Engineer: The target is a bacteriocin from Lactobacillales, possibly a single domain of it: MVCSILASTSVLAVWVDGGQWNYGVGWSGNFGYSDYLHSTRSHTATVKDGNKFSKDRAEAEAWARASIFKFPPTGMEYFYGF

The starting binder is a nanobody, numbered sequentially along its chain: EVQLVESGGGLVQPGGSLRLSCAASGFTYDDYEDSWVRQAPGKGLEWIGRIKSSGSTGYNPSLKSLVTISRDNSKNTLYLQMNSLRAEDTATYYCARLVYLGFNRIAIWGQGTTVTVSS

Predicted structure:
């Protein structure tokens, strides 16, 4: 059955490109999130659902945090960037 | 501990405007994000947009021209202004708050307020 990528209800910090990236479906099962923290660079986090997206930009040492509420919380894509 | 209560729903005619309110009470965290979300009868949740504690907004692009999200910090109240309403905007409208506590996220939902657009 489909939903395996959607069962990510919590994710430990993933270190990537010198920063901490957390993403997935929230524990309540009704939103997707993407958070990225980088200590030295301006950076972004994005959640995308088809043609709509939520994006946030933050300066060094601050979290960029993006989310979309959706039920069922399926088919969303998660990104970080600079 | 944190409660959200929506109000302002009701019956409006097509082409009309309506402002929904979401009053927050209880403990207040420094870092949070408030969203408006709606659910039409028989449909899934549709994200409308969000406003961060900083005041930064982001919108569902298909709704951006029709809605405006704002917040009055002195009243701890979130607003959704909707214009040019159509029958397809009939839905229950919810406010929701994401609170960030270190690595934890807590989603807090209001009870919803119903908007019916009908001639």
């Amino acid at each position: 059955m489909v939903c395996s990528i959607l069962a990510s209800t919590s994710v430990l910090a993933v270190w990537v490109d010198g920063g901490q990236w957390n993403y997935g479906v929230g524990w309540s099962g009704n939103f997707g999130y993407s958070d990225y923290l980088h200590s030295t660079r301006s950076h972004t986090a994005t959640v995308k659902d088809g043609n709509k997206f939520s994006k946030d930009r933050a300066e060094a040492e601050a979290w960029a945090r993006a989310s979309i509420f959706k039920f069922p919380p399926t088919g969303m894509e998660y990104f970080y960037g600079f | 501990e944190v409660q959200l209560v929506e109000s302002g729903g009701g019956l409006v005619q097509p082409g009309g405007s309506l402002r929904l309110s979401c009053a927050a009470s209880g403990f207040t965290y420094d870092d949070y994000e408030d969203s408006w979300v709606r659910q039409a009868p028989g449909k899934g949740l549709e994200w409308i947009g969000r406003i961060k504690s900083s005041g930064s907004t982001g919108y569902n692009p298909s709704l951006k021209s029709l809605v405006t999200i704002s917040r009055d910090n002195s009243k701890n109240t979130l607003y959704l202004q909707m214009n040019s309403l159509r029958a397809e905007d009939t839905a229950t409208y919810y406010c929701a708050r994401l609170v960030y506590l270190g690595f934890n996220r807590i989603a807090i939902w209001g009870q919803g307020t119903t908007v019916t657009v009908s001639s």

How does it sit on the target?

Analyst: It has no reliable predicted placement. All structures and outcomes here are computed, not measured.

Engineer: What about changing the binder's tyrosine 100 to phenylalanine and arginine 105 to asparagine, both in the CDR3 loop?

Analyst: The modelled interaction gets weaker. Neither design has a dependable pose, so contacts cannot explain why.

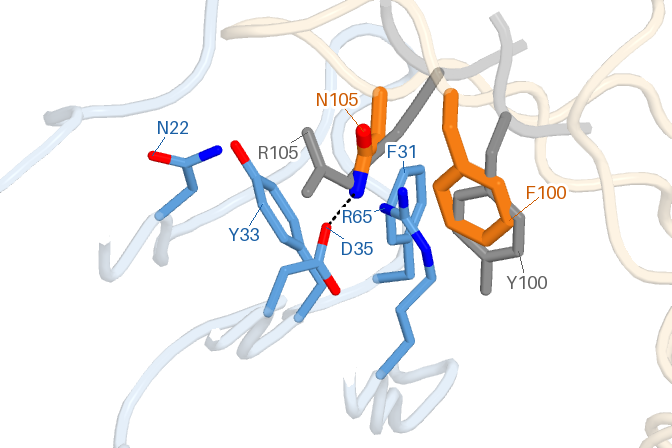
Arginine 105 to asparagine and tyrosine 100 to phenylalanine, with old side chains gray, new ones orange, and target residues including Phe31, Asp35 and Arg65 blue. Dashes in these pictures mark polar contacts in a single prediction; a bond that most other predictions lack is treated as absent in the text.

Engineer: And arginine 50 to serine in CDR2, with tyrosine 100 to phenylalanine?

Analyst: That is predicted to weaken binding, and the placement stays uncertain.

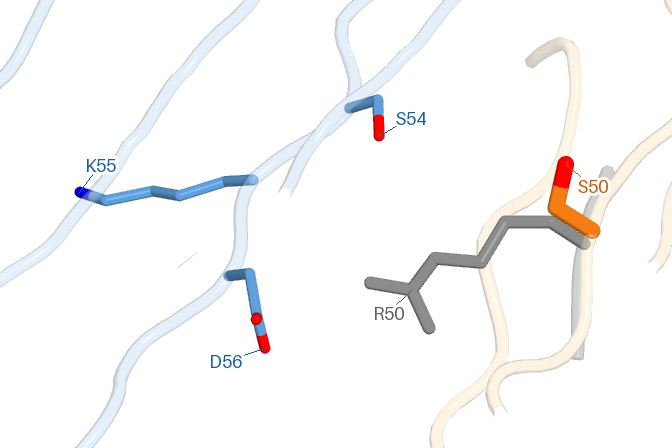
Arginine 50 to serine, with target Ser54, Lys55 and Asp56.

Engineer: Glutamate 33 to methionine in CDR1, with tyrosine 100 to leucine?

Analyst: Predicted binding is weaker than at the start, with no trustworthy contacts to interpret.

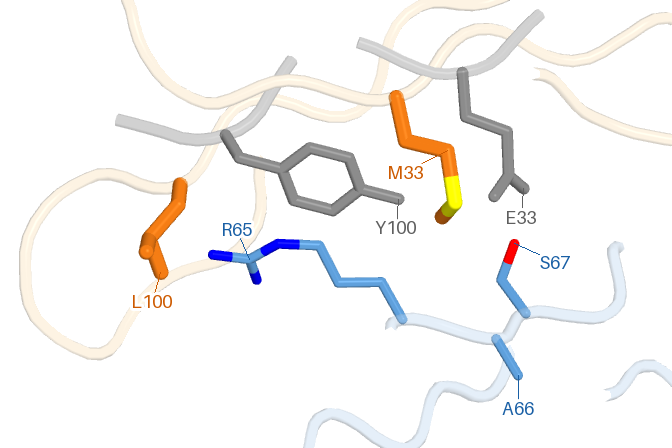
Glutamate 33 to methionine and tyrosine 100 to leucine, with target Arg65, Ala66 and Ser67.

Engineer: How about lysine 52 to arginine in CDR2, with arginine 105 to tyrosine?

Analyst: The modelled interaction weakens and the pose is unresolved. The starting design remains the baseline.

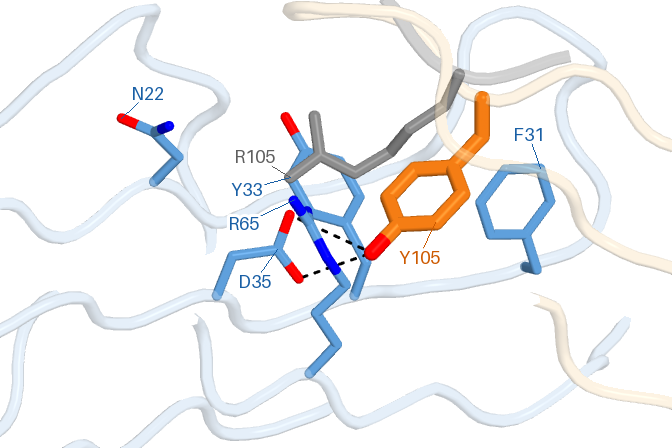
Arginine 105 to tyrosine, with target Phe31, Tyr33, Asp35 and Arg65.

Engineer: Glycine 58 to asparagine in CDR2, with glycine 102 to proline in CDR3?

Analyst: The modelled interaction gets much stronger, and this variant becomes the baseline. A definite pose appears, with binder Asn58 resting against target Ser54 and hydrogen bonding to the backbone of target Lys55. Binder Pro102 makes no consistent contact. Replacing flexible glycines may steady the loops, though neither replacement can be credited alone.

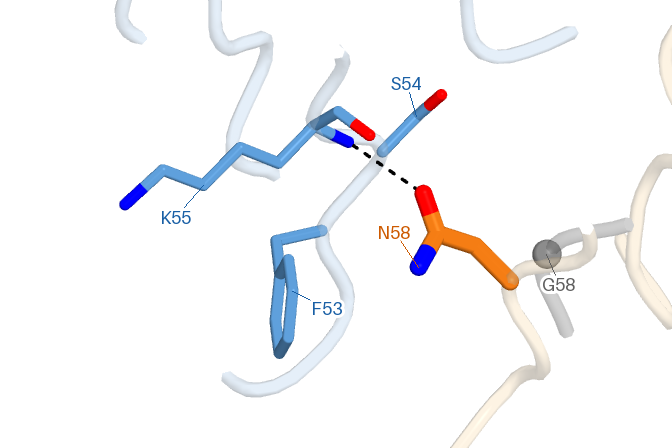
Glycine 58 to asparagine, with target Phe53, Ser54 and Lys55.

Engineer: What about asparagine 104 to glycine and arginine 105 to asparagine, in CDR3?

Analyst: Binder Asn104 lies against target Trp27. Binder Arg105 touches the target's Phe31 and Tyr33, forms a salt bridge with its Asp35 and hydrogen bonds to its Ser67, but sits near its positive Arg65.

The pair is predicted to strengthen binding and is carried forward. Both new residues hydrogen bond to target Trp27 through their backbones, as does binder Phe103. Asn105 keeps the aromatic contacts and hydrogen bonds to target Asp35. Less charge repulsion and a more pliable turn may both contribute. Asparagine 105 also featured in a variant with weaker predicted binding, so context may matter.

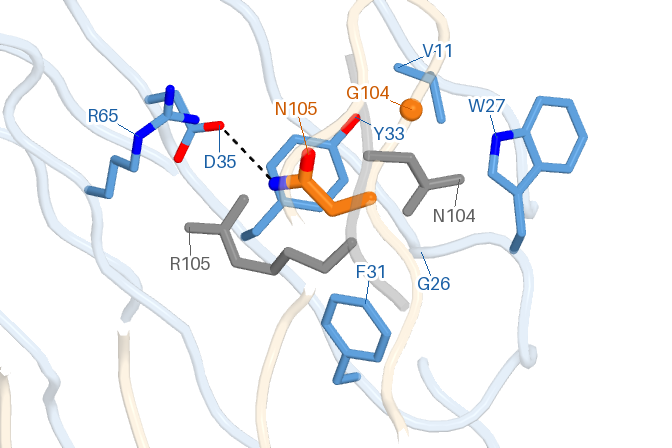
Arginine 105 to asparagine and asparagine 104 to glycine, with target Trp27, Phe31, Tyr33, Asp35 and Arg65.

Engineer: Aspartate 31 to arginine and serine 35 to methionine, in CDR1?

Analyst: Binder Asp31 forms a salt bridge with target Arg65, and binder Ser35 touches target Phe69. Predicted binding becomes far weaker. Met35 still meets Phe69, but Arg31 finds no steady partner, and binder Val37 loses its contact with that ring. Reversing the charge probably costs the bridge, while methionine's bulk may disturb nearby packing.

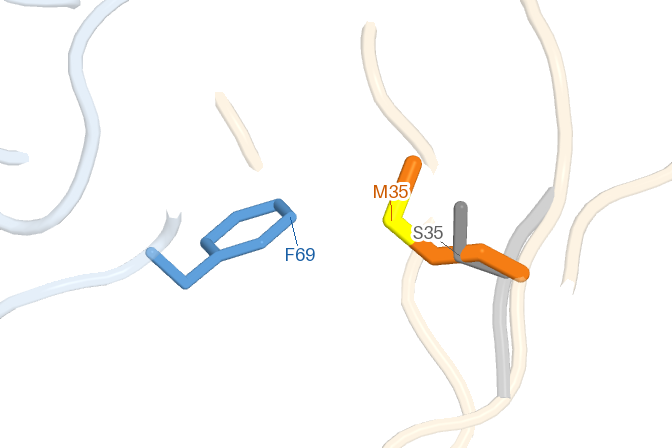
Serine 35 to methionine beside target Phe69, with the old binder laid onto the new pose.

Engineer: And leucine 98 to phenylalanine with isoleucine 106 to proline, in CDR3?

Analyst: Binder Leu98 sits against target Phe31 and Phe69, and binder Ile106 against target Trp27. The modelled interaction gets much weaker, and the pose becomes uncertain. A larger ring may crowd the aromatic patch, or proline may bend the loop unfavorably.

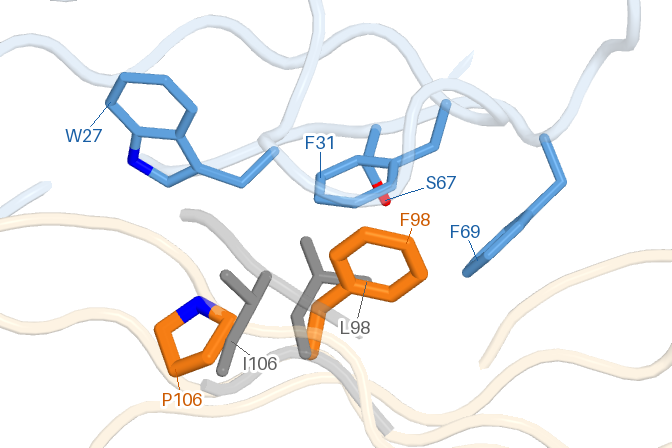
Leucine 98 to phenylalanine and isoleucine 106 to proline, laid onto the earlier pose beside target Trp27, Phe31 and Phe69.

Engineer: Aspartate 31 to glycine, with tyrosine 100 to leucine?

Analyst: Both old residues engage target Arg65, one by charge and one by packing. This variant is predicted to weaken binding greatly and has no settled placement. Removing both an acid and an aromatic face plausibly leaves that arginine poorly matched.

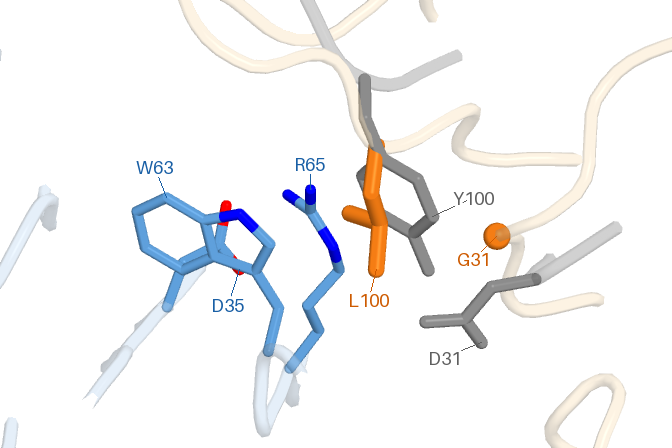
Tyrosine 100 to leucine and aspartate 31 to glycine, laid onto the earlier pose beside target Asp35, Trp63 and Arg65.

Engineer: What of glycine 104 to valine and alanine 107 to isoleucine, in CDR3?

Analyst: Binder Gly104 bonds through its backbone to target Trp27, while binder Ala107 touches target Phe31 and Phe69. The modelled interaction weakens sharply, leaving no reliable pose. Branched side chains may be too bulky for these spots.

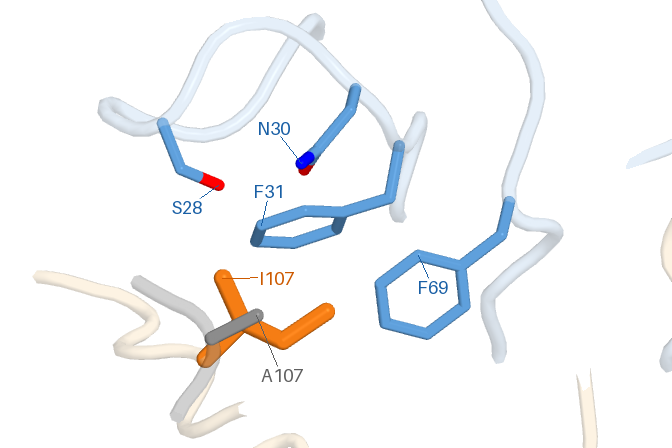
Alanine 107 to isoleucine, laid onto the earlier pose beside target Ser28, Asn30, Phe31 and Phe69.

Engineer: Aspartate 31 to arginine, with asparagine 105 to threonine?

Analyst: Binder Asp31 pairs with target Arg65, and binder Asn105 contacts target Trp27, Phe31, Tyr33 and Asp35. Binding is predicted to be much weaker, with no clear placement. Arginine could repel Arg65, and threonine may not reproduce asparagine's hydrogen bonding.

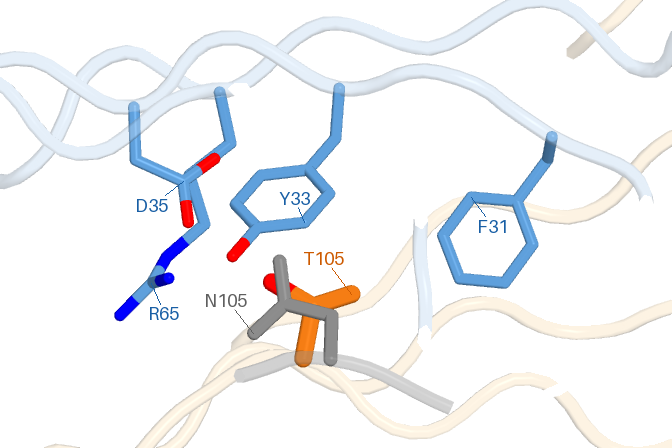
Asparagine 105 to threonine, laid onto the earlier pose beside target Phe31, Tyr33 and Asp35.

Engineer: Arginine 50 to lysine, with asparagine 105 to serine?

Analyst: Binder Arg50 hydrogen bonds to the target's Ser54 and Lys55 backbone, and Asn105 has the contacts just described. The modelled interaction gets far weaker, and the pose is no longer defined. Charge and polarity are preserved, which suggests that reach or geometry matters at one or both positions.

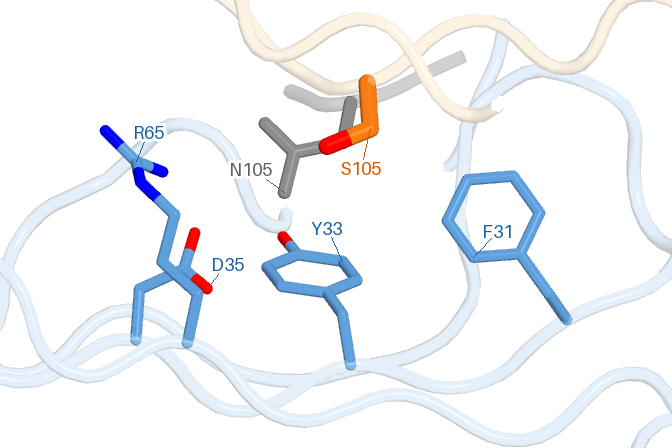
Asparagine 105 to serine, with target Phe31, Tyr33 and Asp35.

Engineer: How about leucine 98 to isoleucine and tyrosine 100 to phenylalanine?

Analyst: Binder Leu98 touches target Phe31 and Phe69, and binder Tyr100 lies against target Arg65. The replacements are predicted to strengthen binding, and both join the baseline. Each keeps the same partners. Elsewhere, binder Arg50 gains a salt bridge with target Asp56 and a hydrogen bond to the Arg65 backbone, and the backbone of binder Ala107 bonds to target Ser28. Some contacts go, including binder Glu33 with target Ser67. A subtle reseating may explain the gain. Phenylalanine 100 also appeared in early variants with weaker predicted binding, so it is no guarantee by itself.

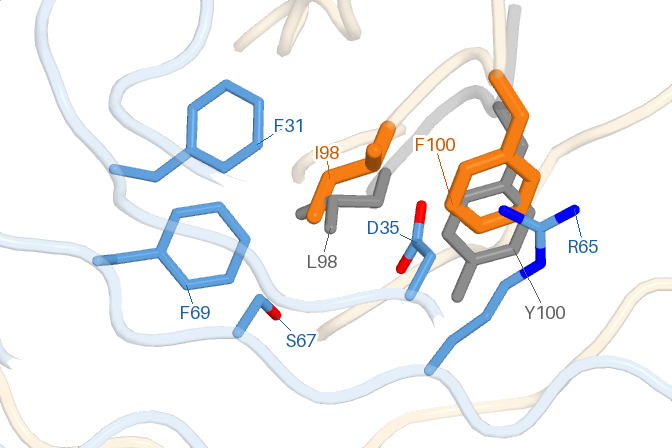
Leucine 98 to isoleucine and tyrosine 100 to phenylalanine, with target Phe31, Arg65 and Phe69.

Engineer: Glycine 104 to serine, with isoleucine 106 to valine?

Analyst: Binder Gly104 now only grazes target Val11, Trp27 and Tyr33, and binder Ile106 rests on target Ser28. The modelled interaction gets weaker. Both new residues touch Trp27, and Ser104 hydrogen bonds to it, but binder Phe103 loses its backbone bond there. The added contacts may come at the expense of loop shape.

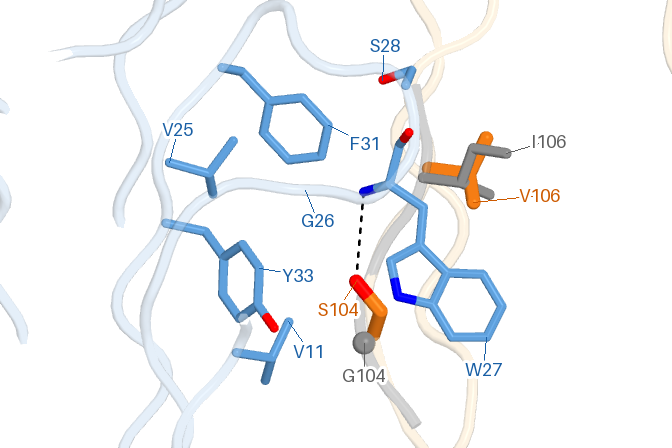
Glycine 104 to serine and isoleucine 106 to valine, with target Val11, Trp27, Ser28 and Tyr33.

Engineer: And phenylalanine 100 to glutamine with alanine 107 to arginine?

Analyst: Binder Phe100 meets target Arg65, while binder Ala107 bonds to target Ser28 and touches target Phe31. Predicted binding weakens greatly, and no dependable pose remains. Likely causes are the lost ring and a long, charged side chain pushed into an aromatic patch.

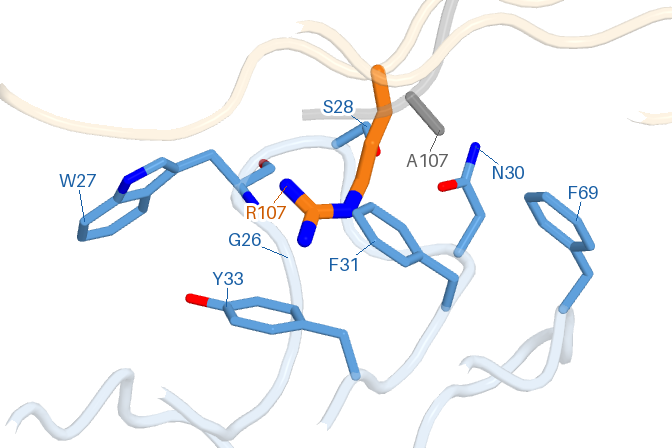
Alanine 107 to arginine, laid onto the earlier pose beside target Trp27, Ser28, Phe31 and Phe69.

Engineer: Arginine 50 to tyrosine, with glycine 104 to valine?

Analyst: Binder Arg50 engages the target's Asp56 and Arg65 backbone, and Gly104 brushes the area around target Trp27. The modelled interaction gets much weaker. Tyr50 keeps the backbone bond but cannot form the salt bridge. Val104 presses on Trp27, while binder Phe103 and Ala107 lose their backbone bonds to the target. Both lost charge pairing and a displaced loop could contribute.

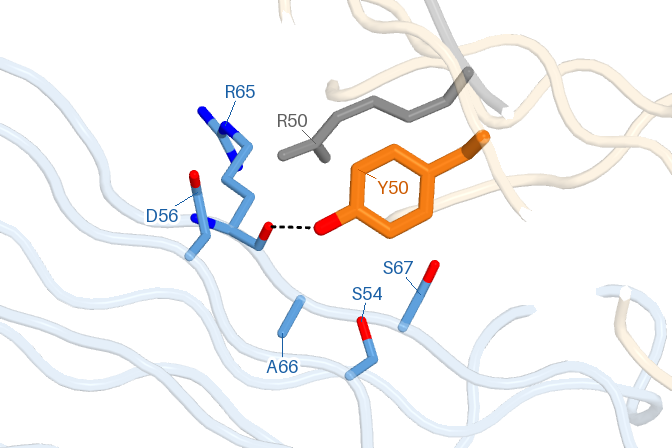
Arginine 50 to tyrosine, with target Ser54, Asp56 and Arg65.

Engineer: What about isoleucine 98 to leucine and glycine 104 to histidine?

Analyst: Binder Ile98 contacts target Phe31 and Phe69, while Gly104 makes only glancing contact. This is predicted to weaken binding substantially. Leu98 keeps both partners and His104 leans on target Val11 and Trp27, yet the backbone bond from binder Phe103 disappears. Leucine was compatible with this site earlier, so histidine's bulk is a reasonable suspect, though its effect is not isolated.

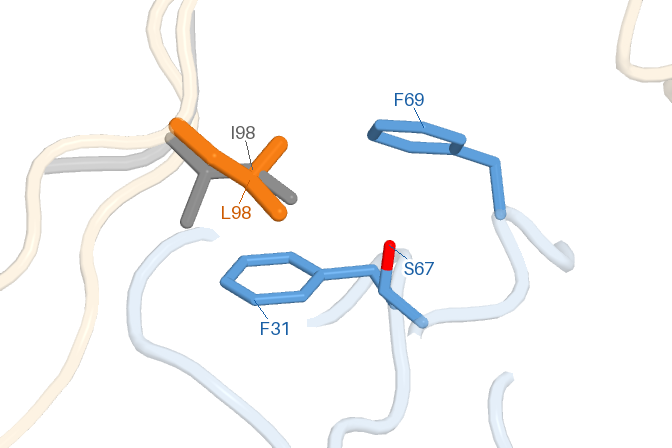
Isoleucine 98 to leucine, with target Phe31, Ser67 and Phe69.

Engineer: Phenylalanine 100 to arginine, with glycine 104 to asparagine?

Analyst: Binder Phe100 rests against target Arg65, and Gly104 skims target Val11, Trp27 and Tyr33. The modelled interaction weakens. Arg100 puts a positive charge beside Arg65. Asn104 hydrogen bonds to the target's Ser10, Tyr33 and Val25 backbone, but the binder loses its Arg50 salt bridge and the backbone bonds from Phe103 and Ala107. Repulsion and loop displacement probably outweigh the new bonds.

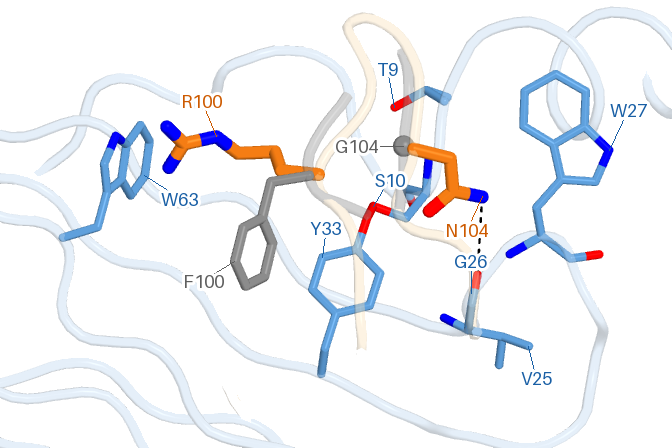
Glycine 104 to asparagine and phenylalanine 100 to arginine, with target Ser10, Val25, Trp27, Tyr33 and Trp63.

Engineer: Which design comes out best overall?

Analyst: The one combining glycine 58 to asparagine, leucine 98 to isoleucine, tyrosine 100 to phenylalanine, glycine 102 to proline, asparagine 104 to glycine and arginine 105 to asparagine. It has a confidently modelled interface and far stronger predicted binding than the start. Its sequence is: EVQLVESGGGLVQPGGSLRLSCAASGFTYDDYEDSWVRQAPGKGLEWIGRIKSSGSTNYNPSLKSLVTISRDNSKNTLYLQMNSLRAEDTATYYCARIVFLPFGNIAIWGQGTTVTVSS

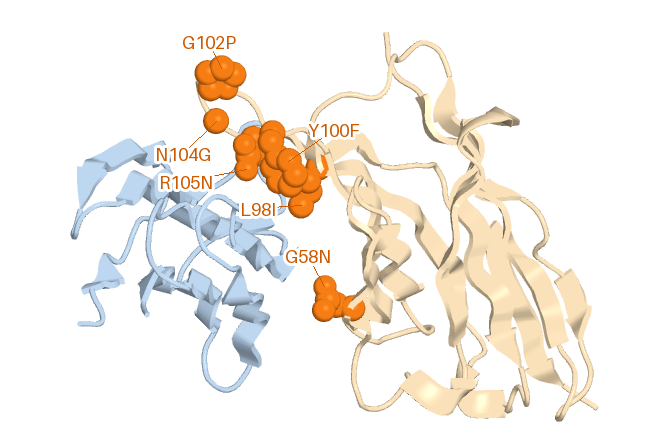
The whole final complex, with the target pale blue, the binder pale orange and side chains that differ from the start as orange spheres.

Engineer: So what does this target want from a binder?

Analyst: The replacements came in pairs, so individual preferences are inferences. The predictions favor covering target Phe31 and Phe69 with compact side chains, such as binder Ser35, Ala96, Ile98 and Ala107, supported by framework Val37, Leu45, Trp47 and Trp109.

They also favor matched charges. Target Arg65 suits an acid at binder position 31 and an aromatic ring at 100, while target Asp56 pairs with binder Arg50 and Lys52. At binder position 105, a neutral asparagine reaches target Asp35 without bringing positive charge near Arg65.

Along target Trp27 and Ser28, the favored contacts are backbone hydrogen bonds from binder Phe103, Asn105 and Ala107, with glycine at 104 apparently leaving room for them. Binder Asn58 and Pro102 arrive together with the defined pose and may support loop shape, since neither is a steady contact in the final complex.

The predictions argue against any side chain at binder position 104, extra bulk at 35, 98 or 107, proline at 106, and positive charge facing target Arg65. An added contact is not expected to help if it displaces the backbone bonds already there.